The surface that this minibinder covers on its target, a DUF4411 family protein from Coriobacteriales, is the face of a helix and the loops beside it, with nonpolar side chains in the middle and charged ones around the rim.

Target sequence: MAPYPPYLIDSNAFIESKNRYYAFDICPGFWDFMVDDFNAERSLSIRHVYDELVVGGDDLSDWVKGNLERSSFKDSLGDAEVVKAYMKVAEYVRGDYKPNVASDFLAETVADPWLVAYAMAHGGCVVTQEAPKPSKKKASLVDVCDHFDVHHVNVIEFLRSEQARFVYSKNKAQS

Starting binder sequence: SELSFEEDGYEWKAARREDDEGNRFLLVEKLNADGNAIRRRFIYIQSGDPNKVKNFYEYEDVKQ

A model of the two together, with the target as the first chain:
Amino acid sequence: MAPYPPYLIDSNAFIESKNRYYAFDICPGFWDFMVDDFNAERSLSIRHVYDELVVGGDDLSDWVKGNLERSSFKDSLGDAEVVKAYMKVAEYVRGDYKPNVASDFLAETVADPWLVAYAMAHGGCVVTQEAPKPSKKKASLVDVCDHFDVHHVNVIEFLRSEQARFVYSKNKAQS
Amino acid sequence: SELSFEEDGYEWKAARREDDEGNRFLLVEKLNADGNAIRRRFIYIQSGDPNKVKNFYEYEDVKQ
């Protein structure tokens, strides 16, 4: 099943894209694409993710504040359908994982359960670089998504689904 | 400021609260027909002590 918008962008999709794959000085096209996708409302995120990104106080934090509308980061705590879904996520994680694992995943500062809840309430596809952790020694965002039938893709899959294309161009030397 | 919704045939309400330690949370309550809470859920938003992350999700049940 092919993924479809809206795409719900996780914190690590932003962070790993900047730090590992599409540095601002190497691939500005990726960041231009992100602005376009957010402005077109094909991508969005949640306030917990915004808060995680701006706490960093680095160049990514500056870029988010300068280039993306805060309203594209949805308020989960004021949304009855998201709160309802969050309670289902929290009950599942508390019941299916060891107490310390559940506590870490459900900590007040962690966006992950709220991303799952948003997708359950409103639809969408979570974009994340997290890998499955079937041992359950940690709660992985993608494993929780799978439990609730929430679609998820990594950044490469996201770019392909959105038909993003970045090209190198080489100016010919004059002779 | 407050949310209302239905789930499992019960009315639920949610409102922001602060405890004596300054922890801020969303108090989510399942209500019986008399309007009294029979279940409470605490979804923590912000710890009162910035050096201590509060517990994630707590709950208590009240007899119906």

All structures and binding outcomes here are computed predictions, not measurements. Each round mutates the working design, meaning the best binder so far, beginning with the sequence above.

Binder F5, on the first strand, rests against target A80, K84 and M87. What does F5V do?

The mutation is predicted to be deleterious, so F5 stays. Valine still meets A80 and K84 but no longer M87, probably because it is too short to span this stretch of helix.

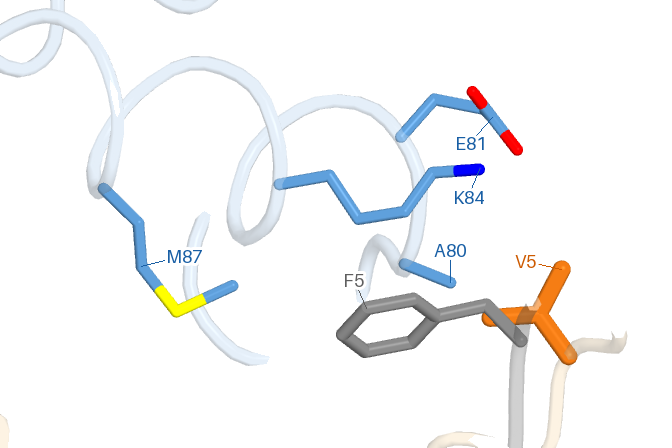
F5V beside target A80, K84 and M87, with the old side chain gray, the new one orange and target residues blue. Here and below, any dashes link polar atoms that lie close in one sampled model; the description keeps to bonds found in a majority of the models.

On the fifth strand, binder Y57 lies against target Y86, A90 and R94. How does Y57F, which removes its hydroxyl, fare?

The calculation disfavors it, and tyrosine remains. Phenylalanine keeps A90 and R94 but loses Y86, suggesting that the hydroxyl helps seat the ring on the helix.

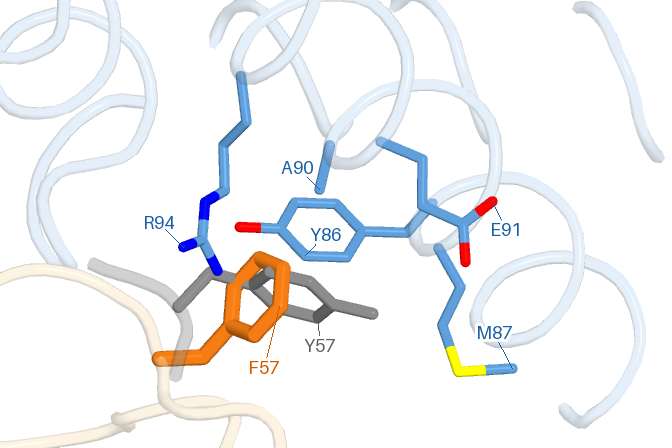
Y57F with target Y86, A90, E91 and R94.

Binder F56 sits in a loop and touches target R94 and L106. What happens when F56G removes the side chain?

The variant is expected to be a stronger binder and becomes the working design. G56 makes a backbone-to-backbone hydrogen bond with L106, although target E108 loses a hydrogen bond from binder S47 and packing from binder V53. Glycine's flexibility may let the main chain approach closely enough to outweigh those losses.

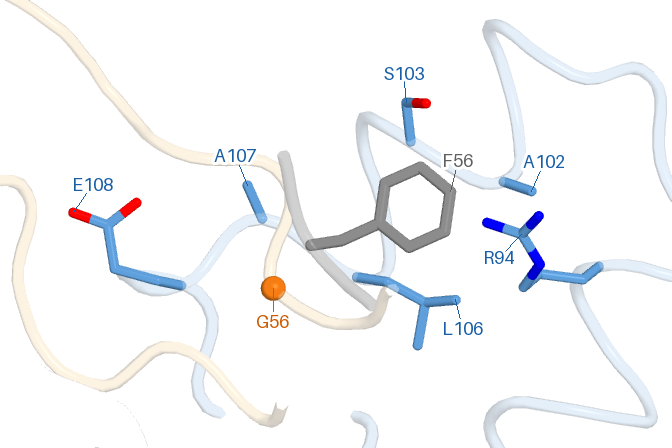
F56G with target R94, S103, L106 and E108.

With G56 in place, binder Y57 contacts target Y86, A90, E91 and R94, with a hydrogen bond to E91 and a backbone hydrogen bond to R94. What does Y57F do in this setting?

It is predicted to be deleterious and is set aside. The packing and backbone bond survive, and binder S47 and E58 gain polar contacts with target E108 and R94, respectively. The likely cost is the bond to E91, which phenylalanine cannot make.

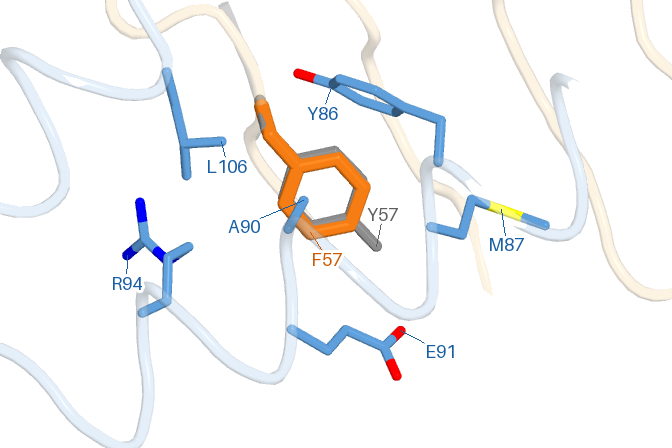
Y57F among target Y86, A90, E91, R94 and L106.

Binder Q46, on the fourth strand, only grazes target E108. How does Q46Y compare?

A weaker binder is expected, so Q46 is retained. Tyrosine also just grazes E108, while binder S47, V53 and N55 gain contacts with the target. These changes do not explain the result.

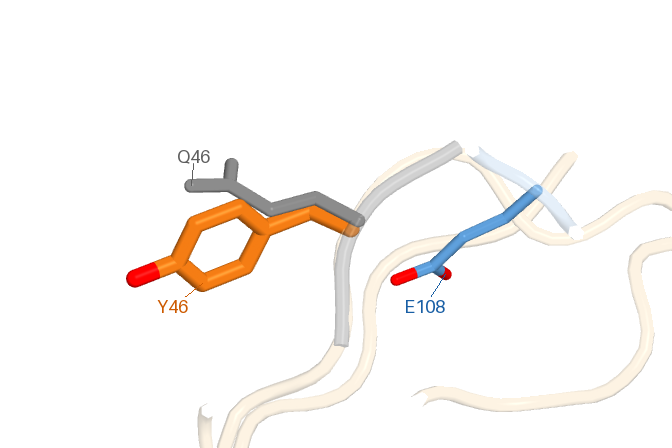
Q46Y near target E108.

Binder loop residue V53 lies at the fringe of target A107, E108 and T109. What follows from V53H?

The mutation is predicted to be neutral and is not carried forward. Histidine settles against E108 and T109, and binder Y57 picks up target M87. Closer contact with this target loop seems to be worth little.

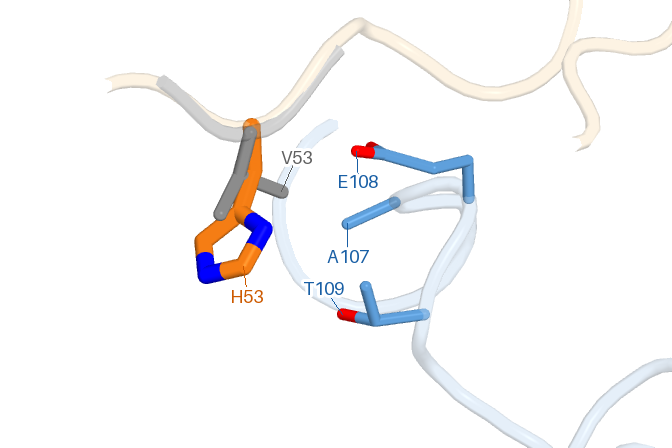
V53H beside target A107, E108 and T109.

From the third strand, binder L26 meets target V83. What is the effect of shortening it with L26A?

The calculation disfavors the change, and leucine stays. Alanine loses V83 and only brushes target L77. Binder E7 gains packing against target K84, but this apparently cannot replace a snug nonpolar contact.

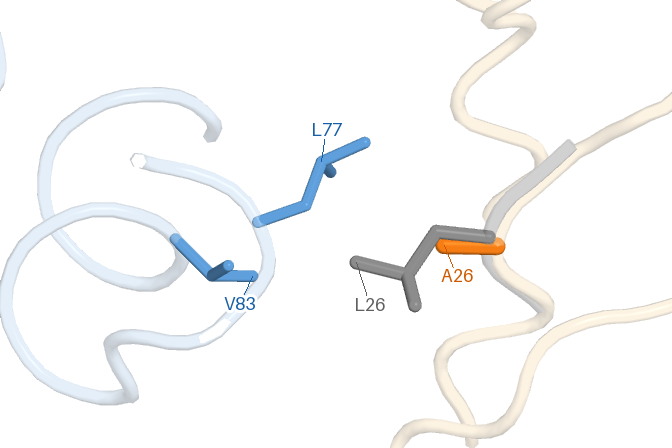
L26A with target L77 and V83.

Binder I45, on the fourth strand, leans on L77 in a target loop. How does the interface respond to I45R?

The variant is expected to be a much weaker binder and is dropped. Arginine leaves L77 to lie against target E108 and form a salt bridge with it. Meanwhile binder F5 loses target M87, and binder Y57 loses its backbone bond to target R94. A long, charged side chain in this nonpolar spot probably shifts the whole binder.

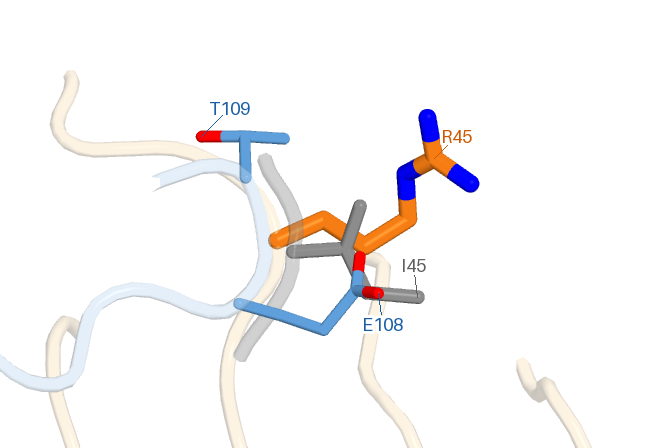
I45R near target E108 and T109, with the old binder overlaid on the new pose.

Binder K52, in a loop, makes only glancing contact with target E108. Does K52R alter the prediction?

The calculation is essentially indifferent, so K52 stays. Arginine carries the same charge and is just as marginal to E108, which plausibly accounts for the tie.

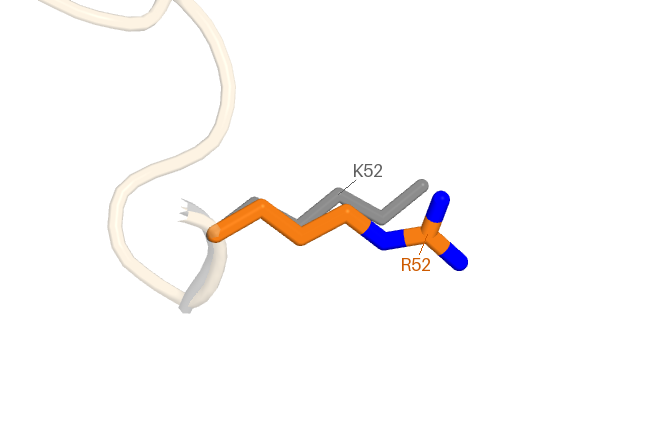
K52R, with no target residue close enough to draw.

On the second strand, binder W12 presses against target M87. What comes of W12Y?

It is predicted to be beneficial and joins G56 in the working design. Tyrosine keeps the M87 contact. Elsewhere, binder N55 gains a hydrogen bond to target S103, and binder K54 loses a backbone bond with target E108. The smaller ring may fit more easily, but the contacts give no clear reason.

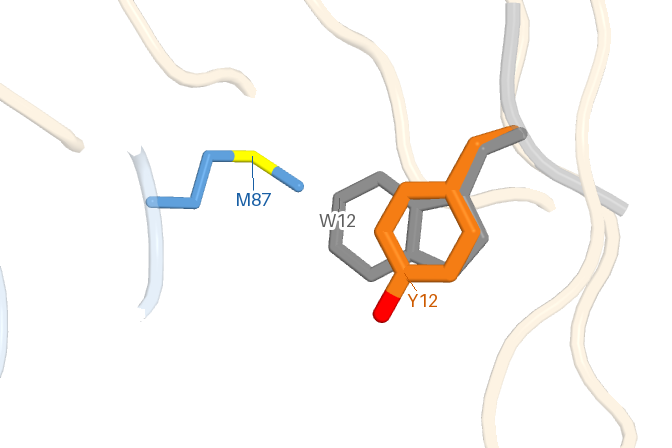
W12Y beside target M87.

In the design carrying Y12, binder Y57 still lies along target Y86, A90, E91 and R94 and hydrogen bonds to E91. What does Y57F yield this round?

The calculation disfavors it, and Y57 is kept. Only the hydrogen bond to E91 disappears, which makes this the cleanest indication that the hydroxyl itself matters.

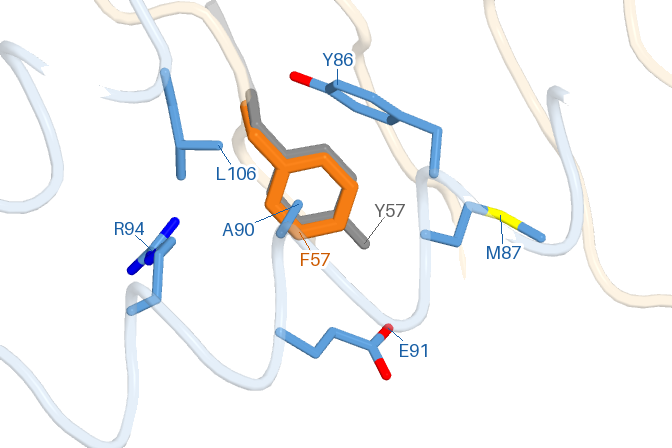
Y57F against target Y86, M87, A90, E91 and R94.

What if Y57W puts a larger ring on that same patch of target Y86, A90, E91 and R94?

The mutation is predicted to be strongly deleterious and is not adopted. Tryptophan reaches target M87 and L106, and binder L3 and K54 gain contacts, but both the packing and the hydrogen bond with E91 vanish. Extra bulk appears to be a poor substitute for a well-placed hydroxyl.

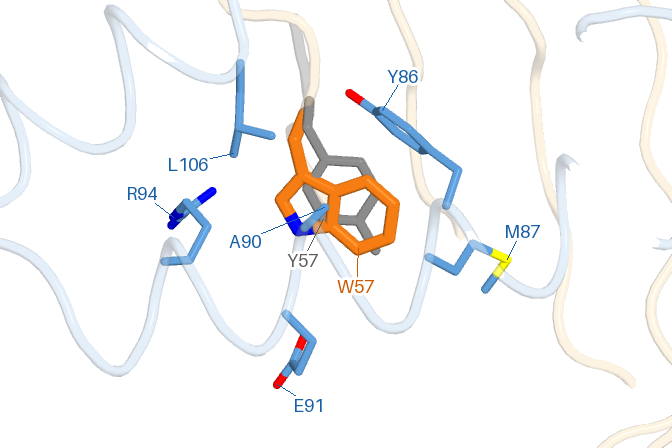
Y57W with target Y86, M87, E91, R94 and L106.

Binder N55 hydrogen bonds from its loop to target S103. How does the nonpolar replacement N55I do?

Predicted binding is about the same, and N55 remains. Isoleucine rests on S103 without the hydrogen bond, while binder K54 regains its backbone bond with target E108. The gains and the loss may roughly cancel.

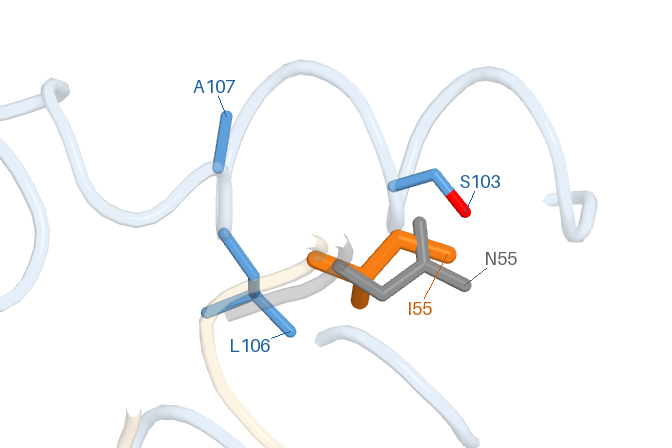
N55I near target S103, L106 and A107.

Binder L3, on the first strand, covers G78 in a target loop. What happens with L3N, similar in size but polar?

A much weaker binder is expected, so leucine stays. Asparagine hardly reaches G78. Glycine leaves the target's backbone exposed, and leucine probably shields that surface in a way that a water-seeking amide cannot.

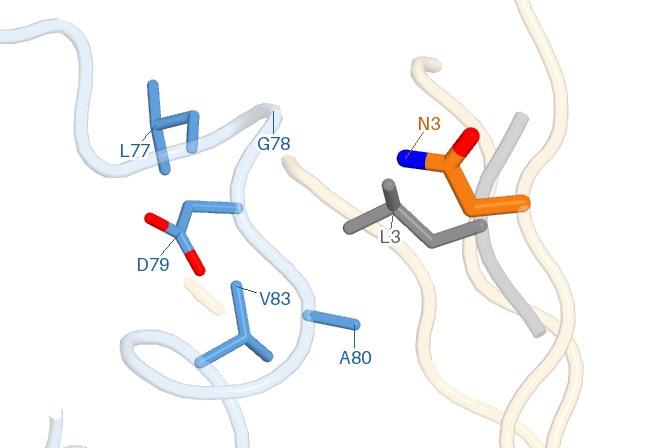
L3N with target L77, G78, D79 and A80.

Binder Y57 spans target Y86, A90 and R94 as well as the acidic E91. What does a positive charge, through Y57R, do there?

The calculation strongly disfavors it, leaving the working design as it is. Arginine keeps only its packing with R94, and binder R41 loses its salt bridge to E91, though binder L3 and N55 gain some packing. Loss of the ring, and perhaps crowding of positive charges, is the likely cause.

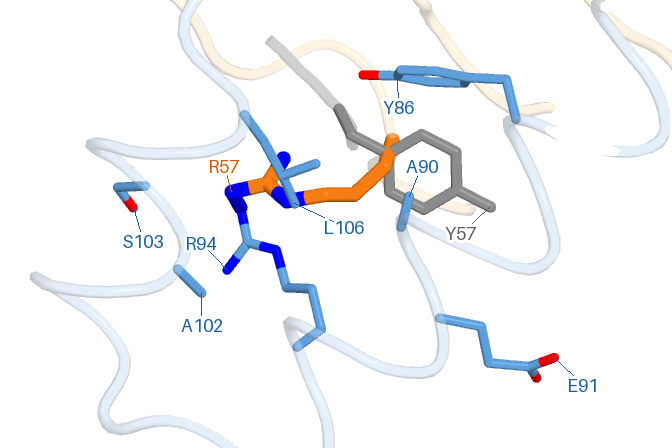
Y57R among target Y86, A90, E91 and R94.

Binder E6, on the first strand, makes a backbone hydrogen bond to target K84. What is the effect of removing its charge with E6Q?

The change is predicted to be neutral, and E6 is retained. The bond to K84 persists, presumably because it relies on the binder's main chain.

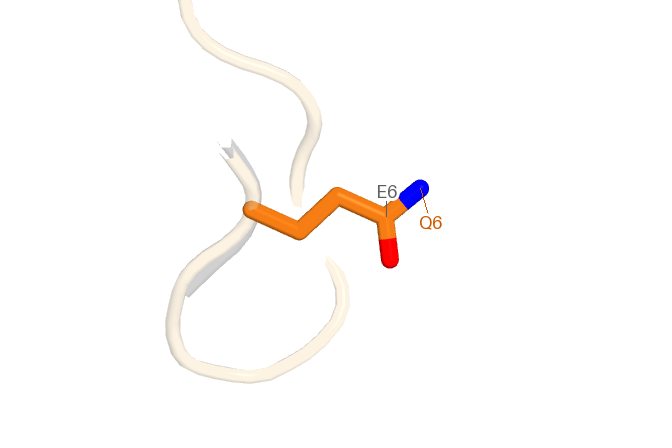
E6Q, with no target residue near enough to show.

Binder V53 now sits against target A107 and E108. How does the longer side chain of V53M fare?

It is neither favored nor disfavored by the calculation, so valine stays. Methionine keeps E108 and gives up A107. Together with the histidine round, this suggests a tolerant position at the edge of the interface.

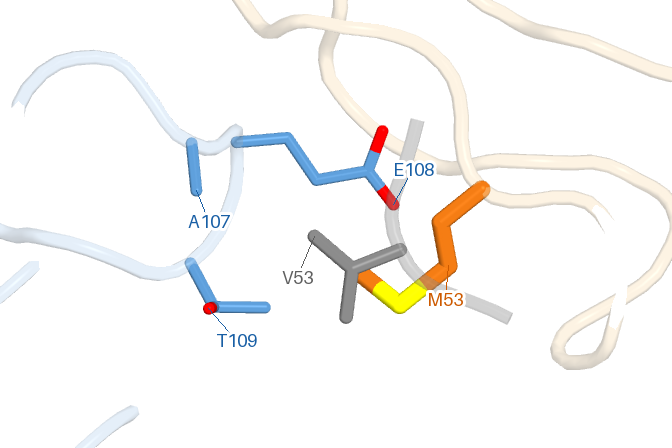
V53M beside target A107, E108 and T109.

On the fourth strand, binder R41 lies against target M87 and forms a salt bridge with target E91. What does R41Y bring?

The mutation is predicted to be beneficial and enters the working design. Tyrosine keeps M87 without the salt bridge. Binder I43 now also meets M87, and binder K54 gains packing and a backbone bond with target E108. In exchange, binder F5 loses M87, N55 its bond to target S103, and Y57 its backbone bond to target R94. An aromatic ring may suit the nonpolar methionine better, though so many shifts leave the cause uncertain.

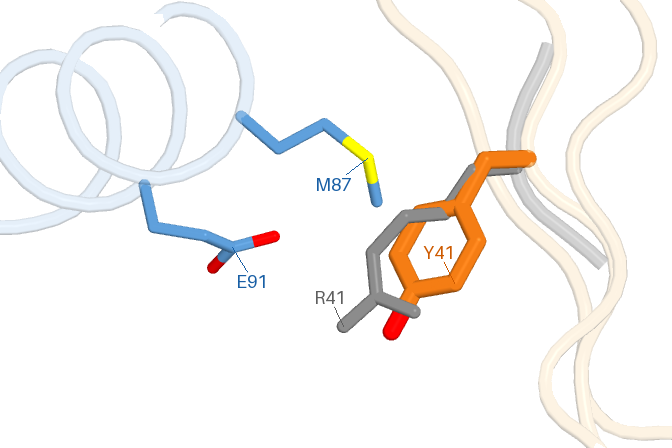
R41Y with target M87 and E91.

Binder E6 still holds target K84 through a backbone hydrogen bond. What if E6D keeps the charge but shortens the side chain?

No real change in binding is expected, and E6 stays. Aspartate preserves the bond just as glutamine does, again pointing to the main chain as the part that counts.

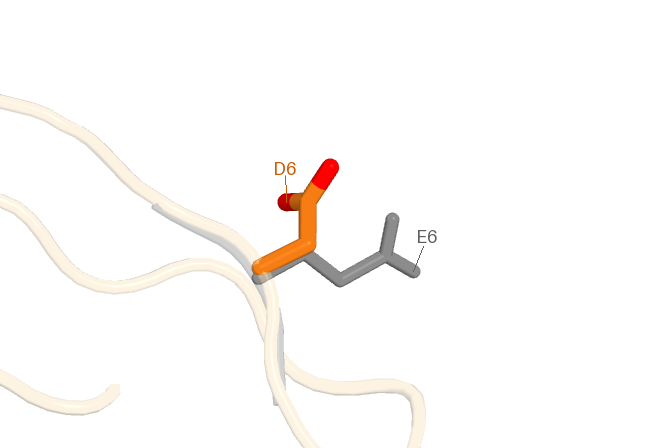
E6D, with no target residue within drawing range.

The best design overall carries W12Y/R41Y/F56G. It is expected to be a much stronger binder than the start, and its interface is predicted with confidence.

Final binder sequence: SELSFEEDGYEYKAARREDDEGNRFLLVEKLNADGNAIRRYFIYIQSGDPNKVKNGYEYEDVKQ

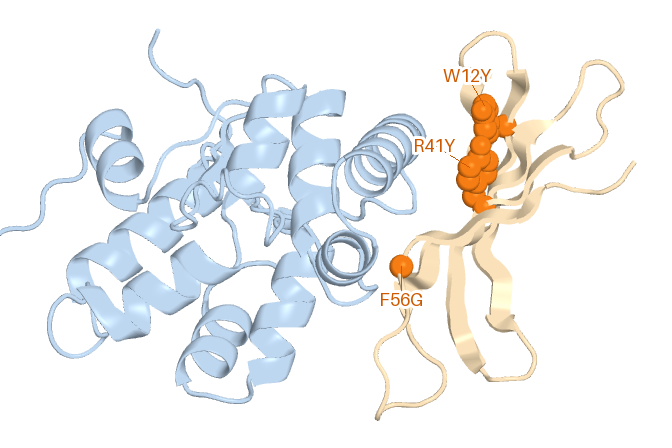
The whole final complex, with the target pale blue, the binder pale orange and side chains that differ from the start as orange spheres.

Against this target, the predictions favor a sheet that lays nonpolar side chains along the helix and the loop before it. Binder L3 covers target G78 and A80, I45 meets L77, L26 meets V83, and the large ring of F5 spans A80, V83 and K84. Near target M87, tyrosine is preferred to tryptophan at binder position 12 and to arginine at 41. Binder position 57 favors tyrosine over every alternative tried, probably because it both fits the helix and offers a hydroxyl to target E91. Glycine is favored at binder position 56, where the backbone pairs with target L106. At the rim, binder E7 forms salt bridges with target K84 and K88, and binder R16 with target D75, although no round tests their worth.

The calculation most disfavors a polar residue at binder position 3, arginine at 45, and tryptophan or arginine at 57. It also advises against shrinking 5 or 26, removing the hydroxyl at 57, or placing tyrosine at 46. Binder positions 6, 52, 53 and 55 accept the substitutions tried with little predicted effect.